# Tuning a nanobody against a LysR-type protein

The target, an HTH LysR-type domain-containing protein from Bacilli: MSLSKLEYFVSVAELSSFTQAAKRHYISQTAISQQIASLEKELSIKLFDRTVNPIKLTEAGAVFYKDVQAMLSQYQNAIKKRSISIKIKIAS

The starting nanobody: QVQLVESGGGLVQAGGSLRLSCAASGSISYILSDGWYRQAPGKQRELVAAIMLFSGANYADSVKGRFTLSRDNAKNTVYLQMNSLKPEDTAVYYCNVHNGKEYWGQGTQVTVSS

Co-folded model of the target and the binder:
Amino acid sequence: MSLSKLEYFVSVAELSSFTQAAKRHYISQTAISQQIASLEKELSIKLFDRTVNPIKLTEAGAVFYKDVQAMLSQYQNAIKKRSISIKIKIAS
Amino acid sequence: QVQLVESGGGLVQAGGSLRLSCAASGSISYILSDGWYRQAPGKQRELVAAIMLFSGANYADSVKGRFTLSRDNAKNTVYLQMNSLKPEDTAVYYCNVHNGKEYWGQGTQVTVSS
């Protein structure tokens, strides 16, 4: 399981849209849809109800969403406690 | 509620440098992404640079190699180092943060004179 899949999952949940989440992450809608489907397969859980518009979390998806939010919070706290400055540089 | 405070804008001659800062404060449990957008008069707001939590950083093609995005996680502050500035970089620069909701700063003016 890659942490990027969790990042994508949270974005789709927040925006209720694969297309808008894909735009935010600068990837195709097909790519983000495949990443979410892969996550659902790894967990053996359906996270989204795709039969409604806008899409929404399933009950299991809503529980997982809260767990992921808590995990992200703990990750951020761990980085703050170490007082680490993270610089990301991408040369063109 | 998240509050964003931008600083570091101003007037600079072409070829010069500026460093923008955006400090996020308030009830922040995590940040999924943060970065900078800009809007020139008569134009649409466009991405300049953003850092995703795990997926890396993205830069507009027009700023690659000249601008560097960095983050101080202890201070919840993101920086934009802008080098080799051009008159076409003149715009209002807005900080943008996602933490389950989307937040925007009030903007800081960057003016690059020839």

The site is mostly helical. It includes the target's Glu7, Ser11, Glu14 and Leu15, its Arg24, His25 and loop residue Tyr26, and a stretch from Tyr65 to Lys80. All structures and effects on binding here are computational calls, not measurements.

Each step mutates the template, the best design so far, beginning with a nanobody that has no reliably modelled pose. Numbering is sequential along each chain, and residues are the binder's unless marked as the target's.

## Tyr30 to Ala, Phe54 to His, Asn99 to Glu

Would I regret ordering this variant? Probably; predicted binding gets worse. The mutations touch all three CDR loops, but neither design docks convincingly, so contacts cannot explain the decline.

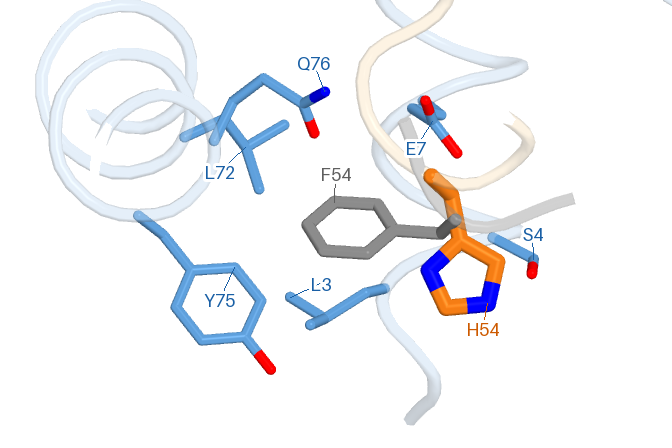
Phe54 to His near target Leu3, Glu7 and Tyr75, with the old side chain gray, the new one orange and target residues blue. Here and below, any dashes link polar atoms that lie close in one sampled model; the description keeps to bonds found in a majority of the models.

## Ser29 to Ile, Ile31 to Phe, Leu32 to Phe

Is predicted binding increased, decreased or unchanged? Decreased. CDR1 becomes bulkier and more hydrophobic, yet the pose stays uncertain and the cause unknown. The template stands.

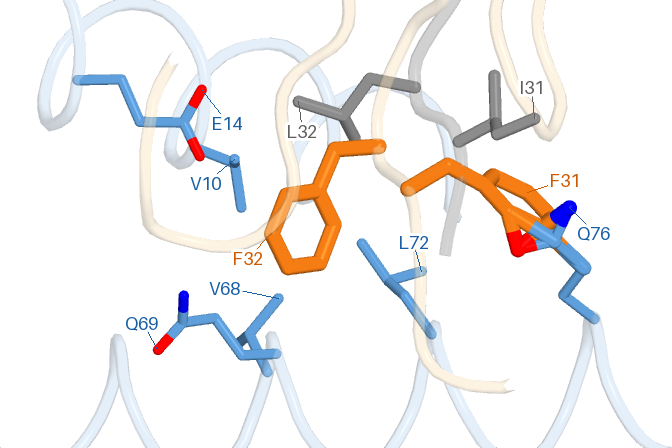
Ile31 to Phe and Leu32 to Phe near target Val10, Glu14 and Leu72.

## Ile31 to Tyr, His98 to Gln, Gly100 to Asn

Do these mutations weaken the interaction? Yes, the prediction is weaker. The new polar groups in CDR1 and CDR3 yield no dependable pose to interpret, and the template remains.

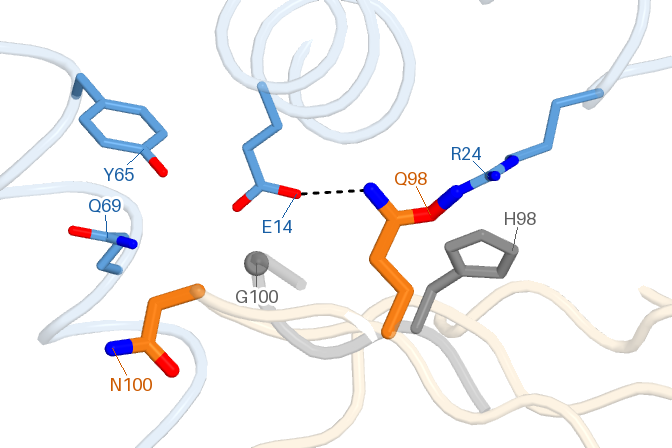
His98 to Gln and Gly100 to Asn near target Glu14, Arg24 and Tyr65.

## His98 to Leu

Does this mutation improve recognition of the target? Yes, predicted recognition improves greatly. A defined pose emerges, with Leu98 in CDR3 resting against target Leu15 and Arg24. Leucine probably suits the neighbouring leucine and arginine's hydrocarbon stem better than polar histidine does. This becomes the template.

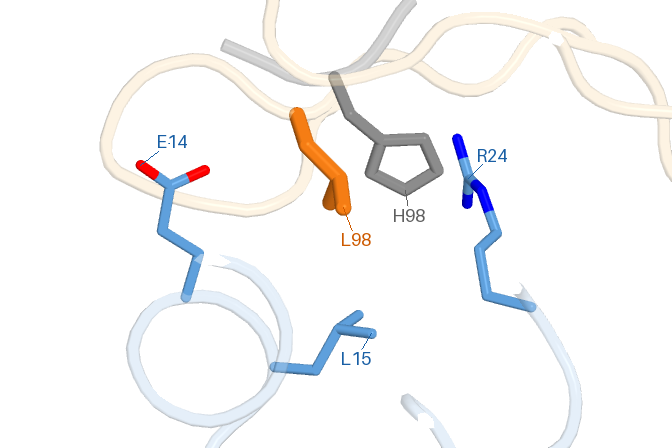
His98 to Leu beside target Glu14, Leu15 and Arg24.

## Leu32 to His, Ile51 to Val, Tyr59 to Trp

Is this variant predicted to strengthen or weaken binding? To weaken it sharply. Leu32 in CDR1 lies against target Val10 and Ser11; histidine keeps the former contact and hydrogen-bonds to the latter. In CDR2, Val51 and Trp59 reach the target's C-terminal tail, while framework Leu47 leaves target Arg24 and Tyr26. The new contacts apparently cannot compensate, and the mutations are dropped.

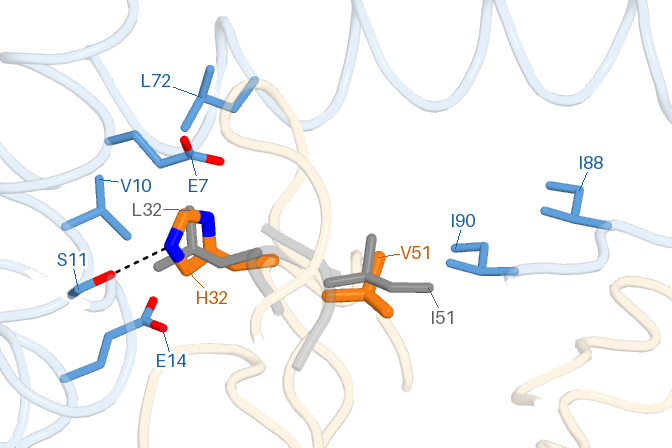
Leu32 to His and Ile51 to Val with target Val10, Ser11 and Ile90.

## Ser29 to Tyr, Ile51 to Phe, Asn96 to Tyr

Is this an order I'd regret? Very likely; predicted binding is far worse. Position 29 loses its backbone hydrogen bond to target Ser73, and Phe51 finds no steady partner. Tyr96 still bonds to target Arg24 and Glu102 gains a salt bridge there, but Ser33, Leu47 and Ala50 lose contacts with that arginine. The ring may crowd it. The template is unchanged.

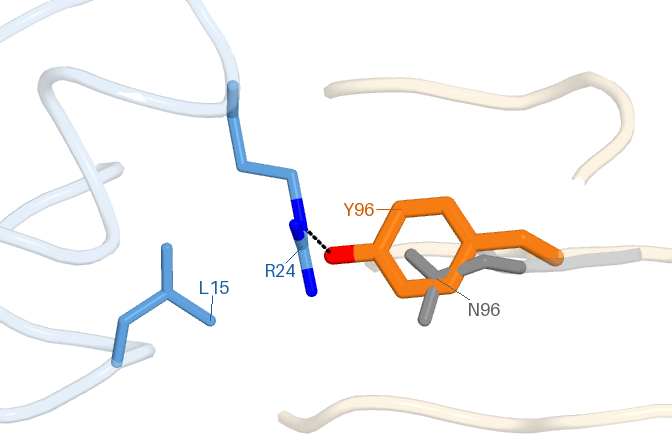
Asn96 to Tyr beside target Leu15 and Arg24.

## Asn99 to Ser, Glu102 to Gln

How should the effect on predicted binding be classified? As a large increase. The direct contacts in CDR3 hardly explain it: position 99 still grazes target Glu14, and 102 still leans on target Leu15. Tyr30 gains a hydrogen bond to target Tyr65, though some contacts elsewhere disappear. Removing negative charge near target Glu14 may help, but neither mutation is tested alone. Both enter the template.

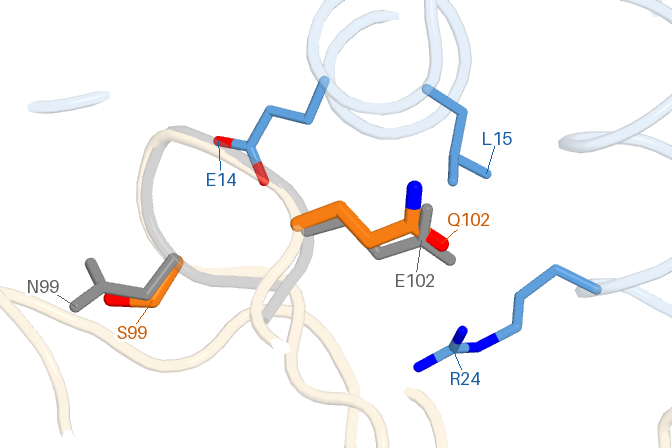
Asn99 to Ser and Glu102 to Gln near target Glu14, Leu15 and Arg24.

## Asp34 to Thr, Met52 to Gln, Lys101 to Arg

Does this set loosen the interaction? No, the modelled interaction tightens. Gln52 in CDR2 keeps methionine's contacts with target Glu7 and His25, and its amide adds a hydrogen bond to the backbone of target Arg24. Ser33, Ala49 and Ser55 gain backbone bonds to target Arg24, Tyr26 and Glu7, respectively. Positions 34 and 101 remain peripheral, so Gln52 is a plausible but unproven cause. All three are carried forward.

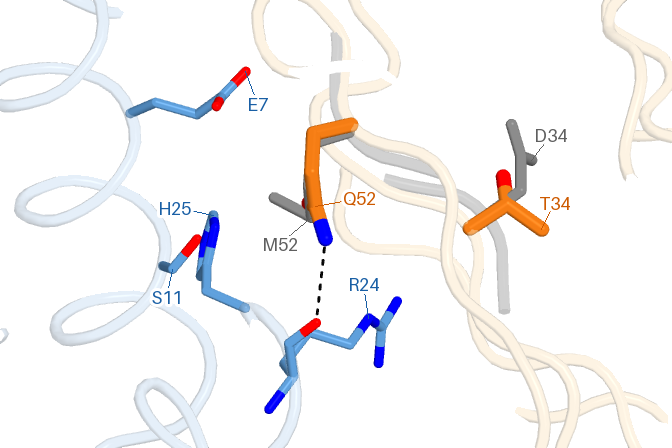
Asp34 to Thr and Met52 to Gln near target Glu7, Arg24 and His25.

## Gln52 to Pro, Gln102 to Glu

Does this pair confer better recognition? No, predicted recognition worsens greatly. Proline cannot donate a hydrogen bond, and of glutamine's partners it keeps only target His25. Glu102 forms a salt bridge with target Arg24, but Ser33 and Leu47 let go of that residue, apparently a poor trade. The template stays.

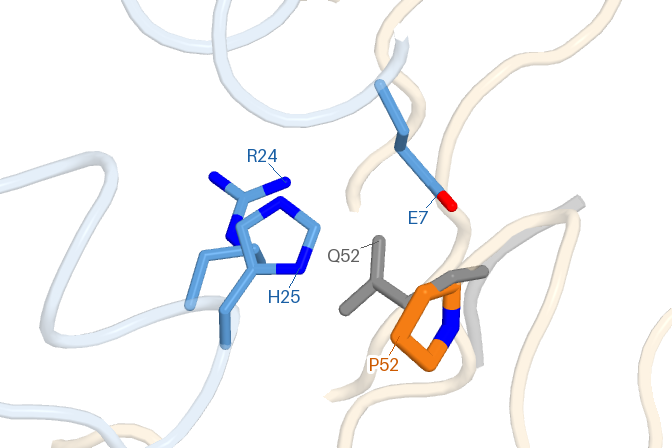
Gln52 to Pro beside target Glu7, Arg24 and His25.

## Gln52 to Met, Arg101 to Lys, Gln102 to Glu

Should we expect stronger or weaker binding? Weaker. Met52 preserves the packing but lacks the bond to target Arg24's backbone, and Lys101 merely brushes target Glu14. The Glu102 salt bridge returns, again alongside lost Ser33 and Leu47 contacts. This supports glutamine at 52 and 102 without separating their effects, and the template holds.

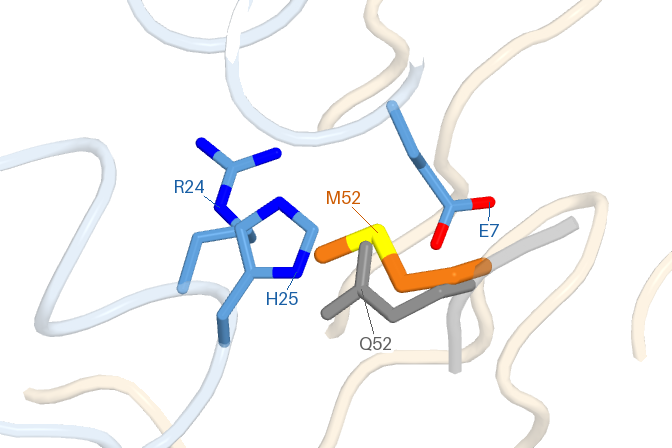
Gln52 to Met beside target Glu7, Arg24 and His25.

## Leu32 to Lys, Asn96 to Gln

Would ordering this pair be a mistake? Probably; predicted binding falls steeply. Gln96 preserves asparagine's bonds to target Arg24. Lys32, however, abandons target Glu7, Val10 and Ser11 for target Leu72, and Tyr30 loses its hold on target Glu14. A charge in this nonpolar position is the likelier cause. Neither mutation is kept.

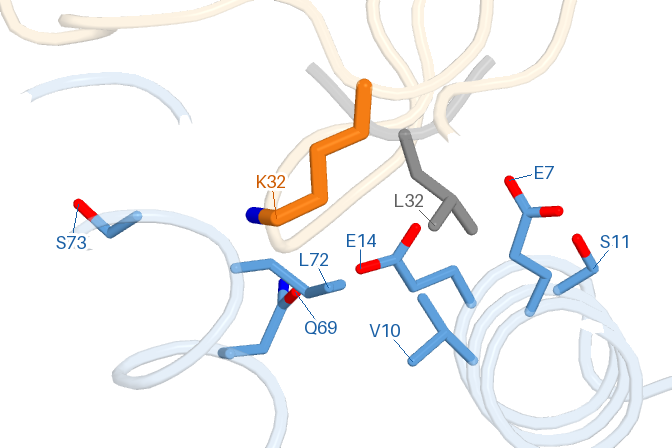
Leu32 to Lys among target Glu7, Val10, Ser11 and Leu72.

## Asn96 to Thr

Does predicted binding rise, fall or hold steady? It falls. At the base of CDR3, threonine keeps the backbone bond to target Arg24 but loses the side-chain bond, and framework Tyr37 loses its own. Threonine is probably too short to reach. Asn96 stays.

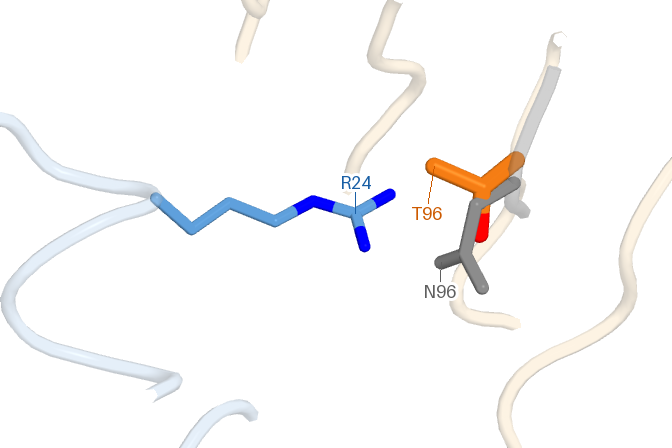
Asn96 to Thr beside target Arg24.

## Tyr59 to Trp, Leu98 to Phe

Do these mutations weaken the interaction? Yes, markedly, in the prediction. Phe98 retains target Leu15 and Arg24 but loses target Ser11, while Leu32 slips off target Glu7 and Ser11. Trp59 again swaps a glancing contact with target Tyr26 for the tail. Either larger ring might shift the binder, and both are discarded.

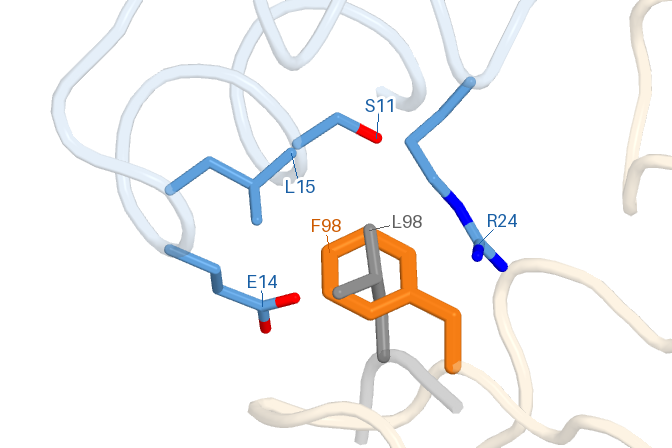
Leu98 to Phe among target Ser11, Leu15 and Arg24.

## Tyr30 to Trp, Ser99 to Asp

Is the target recognized better? No, predicted recognition is much worse. Tyr30 hydrogen-bonds to target Glu14, Tyr65 and Gln69 and lies against target Leu72 and Gln76. Tryptophan, lacking the hydroxyl, keeps only target Gln76. Asp99 also brings negative charge near target Glu14, which may add repulsion. The template is retained.

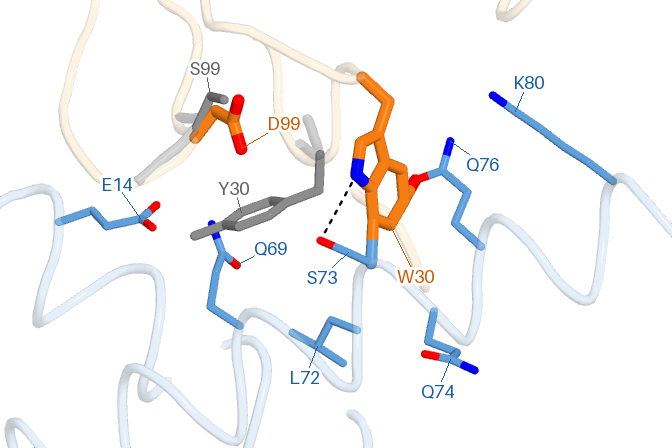
Tyr30 to Trp and Ser99 to Asp near target Glu14, Gln69 and Gln76, with the old binder laid onto the new pose.

## Leu32 to Ile, Leu98 to Arg, Arg101 to Lys

Is this variant predicted to bind more strongly or more weakly? Far more weakly. Both leucines that meet target Ser11 are replaced, and no trustworthy pose remains. Arg98 might be repelled by target Arg24, but there are no contacts to confirm this. The template stands.

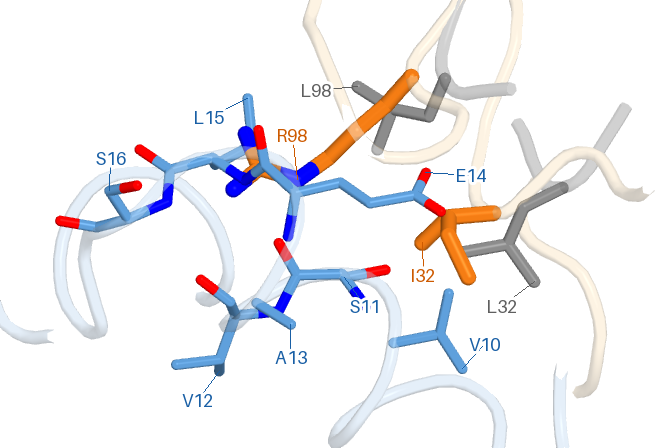
Leu32 to Ile and Leu98 to Arg near target Val10, Ser11 and Leu15, with the variant laid onto the earlier design's pose.

## Ser55 to Lys, Gln102 to Ile

Would I regret ordering these mutations? Probably; predicted binding gets worse. Ser55 in CDR2 bonds to target Glu7 through both backbone and side chain, whereas lysine only skims it despite the opposite charge. Ile102 still contacts target Leu15, so the lost bonds are the likelier explanation. Neither mutation is adopted.

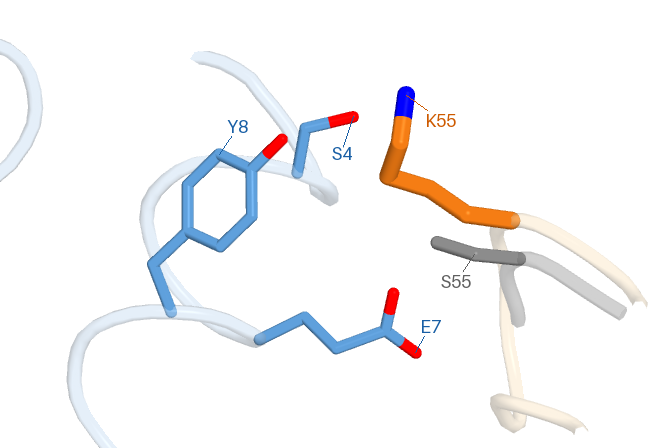
Ser55 to Lys beside target Ser4, Glu7 and Tyr8.

## The resulting design

The best design carries Thr34, Gln52, Leu98, Ser99, Arg101 and Gln102. It has a confidently modelled interface and is predicted to bind far better than the start.

Its sequence: QVQLVESGGGLVQAGGSLRLSCAASGSISYILSTGWYRQAPGKQRELVAAIQLFSGANYADSVKGRFTLSRDNAKNTVYLQMNSLKPEDTAVYYCNVLSGRQYWGQGTQVTVSS

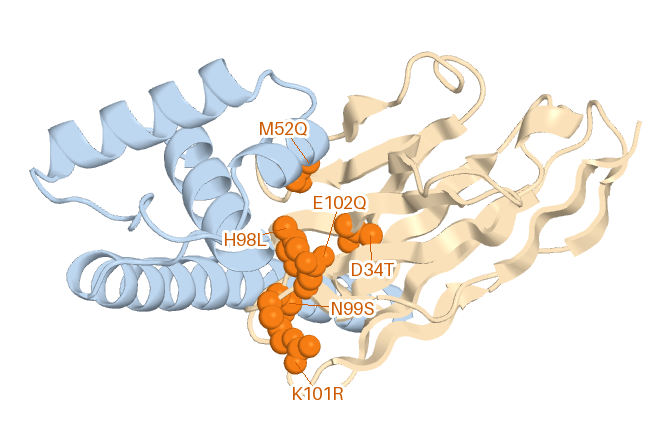
The final complex, with the target pale blue, the binder pale orange and side chains that differ from the start as orange spheres.

## What this target wants

The predictions favor surrounding target Arg24 with neutral hydrogen-bonding partners (Ser33, Tyr37, Gln52 and Asn96) and nonpolar packing from Leu47 and Leu98. Leucines at 32 and 98 cover the patch around target Val10, Ser11 and Leu15. Tyr30 links target Glu14 to Tyr65 and Gln69. Small, polar Ser55 holds target Glu7, while Leu53 and Phe54 supply hydrophobic contact around target Tyr75.

The predictions disfavor shortening Asn96 to threonine. With less certainty, since these mutations come in groups, they also disfavor charges or rings at 32 and 98, tryptophan at 30 or 59, proline at 52, lysine at 55, and acids at 99 or 102, even where a salt bridge forms.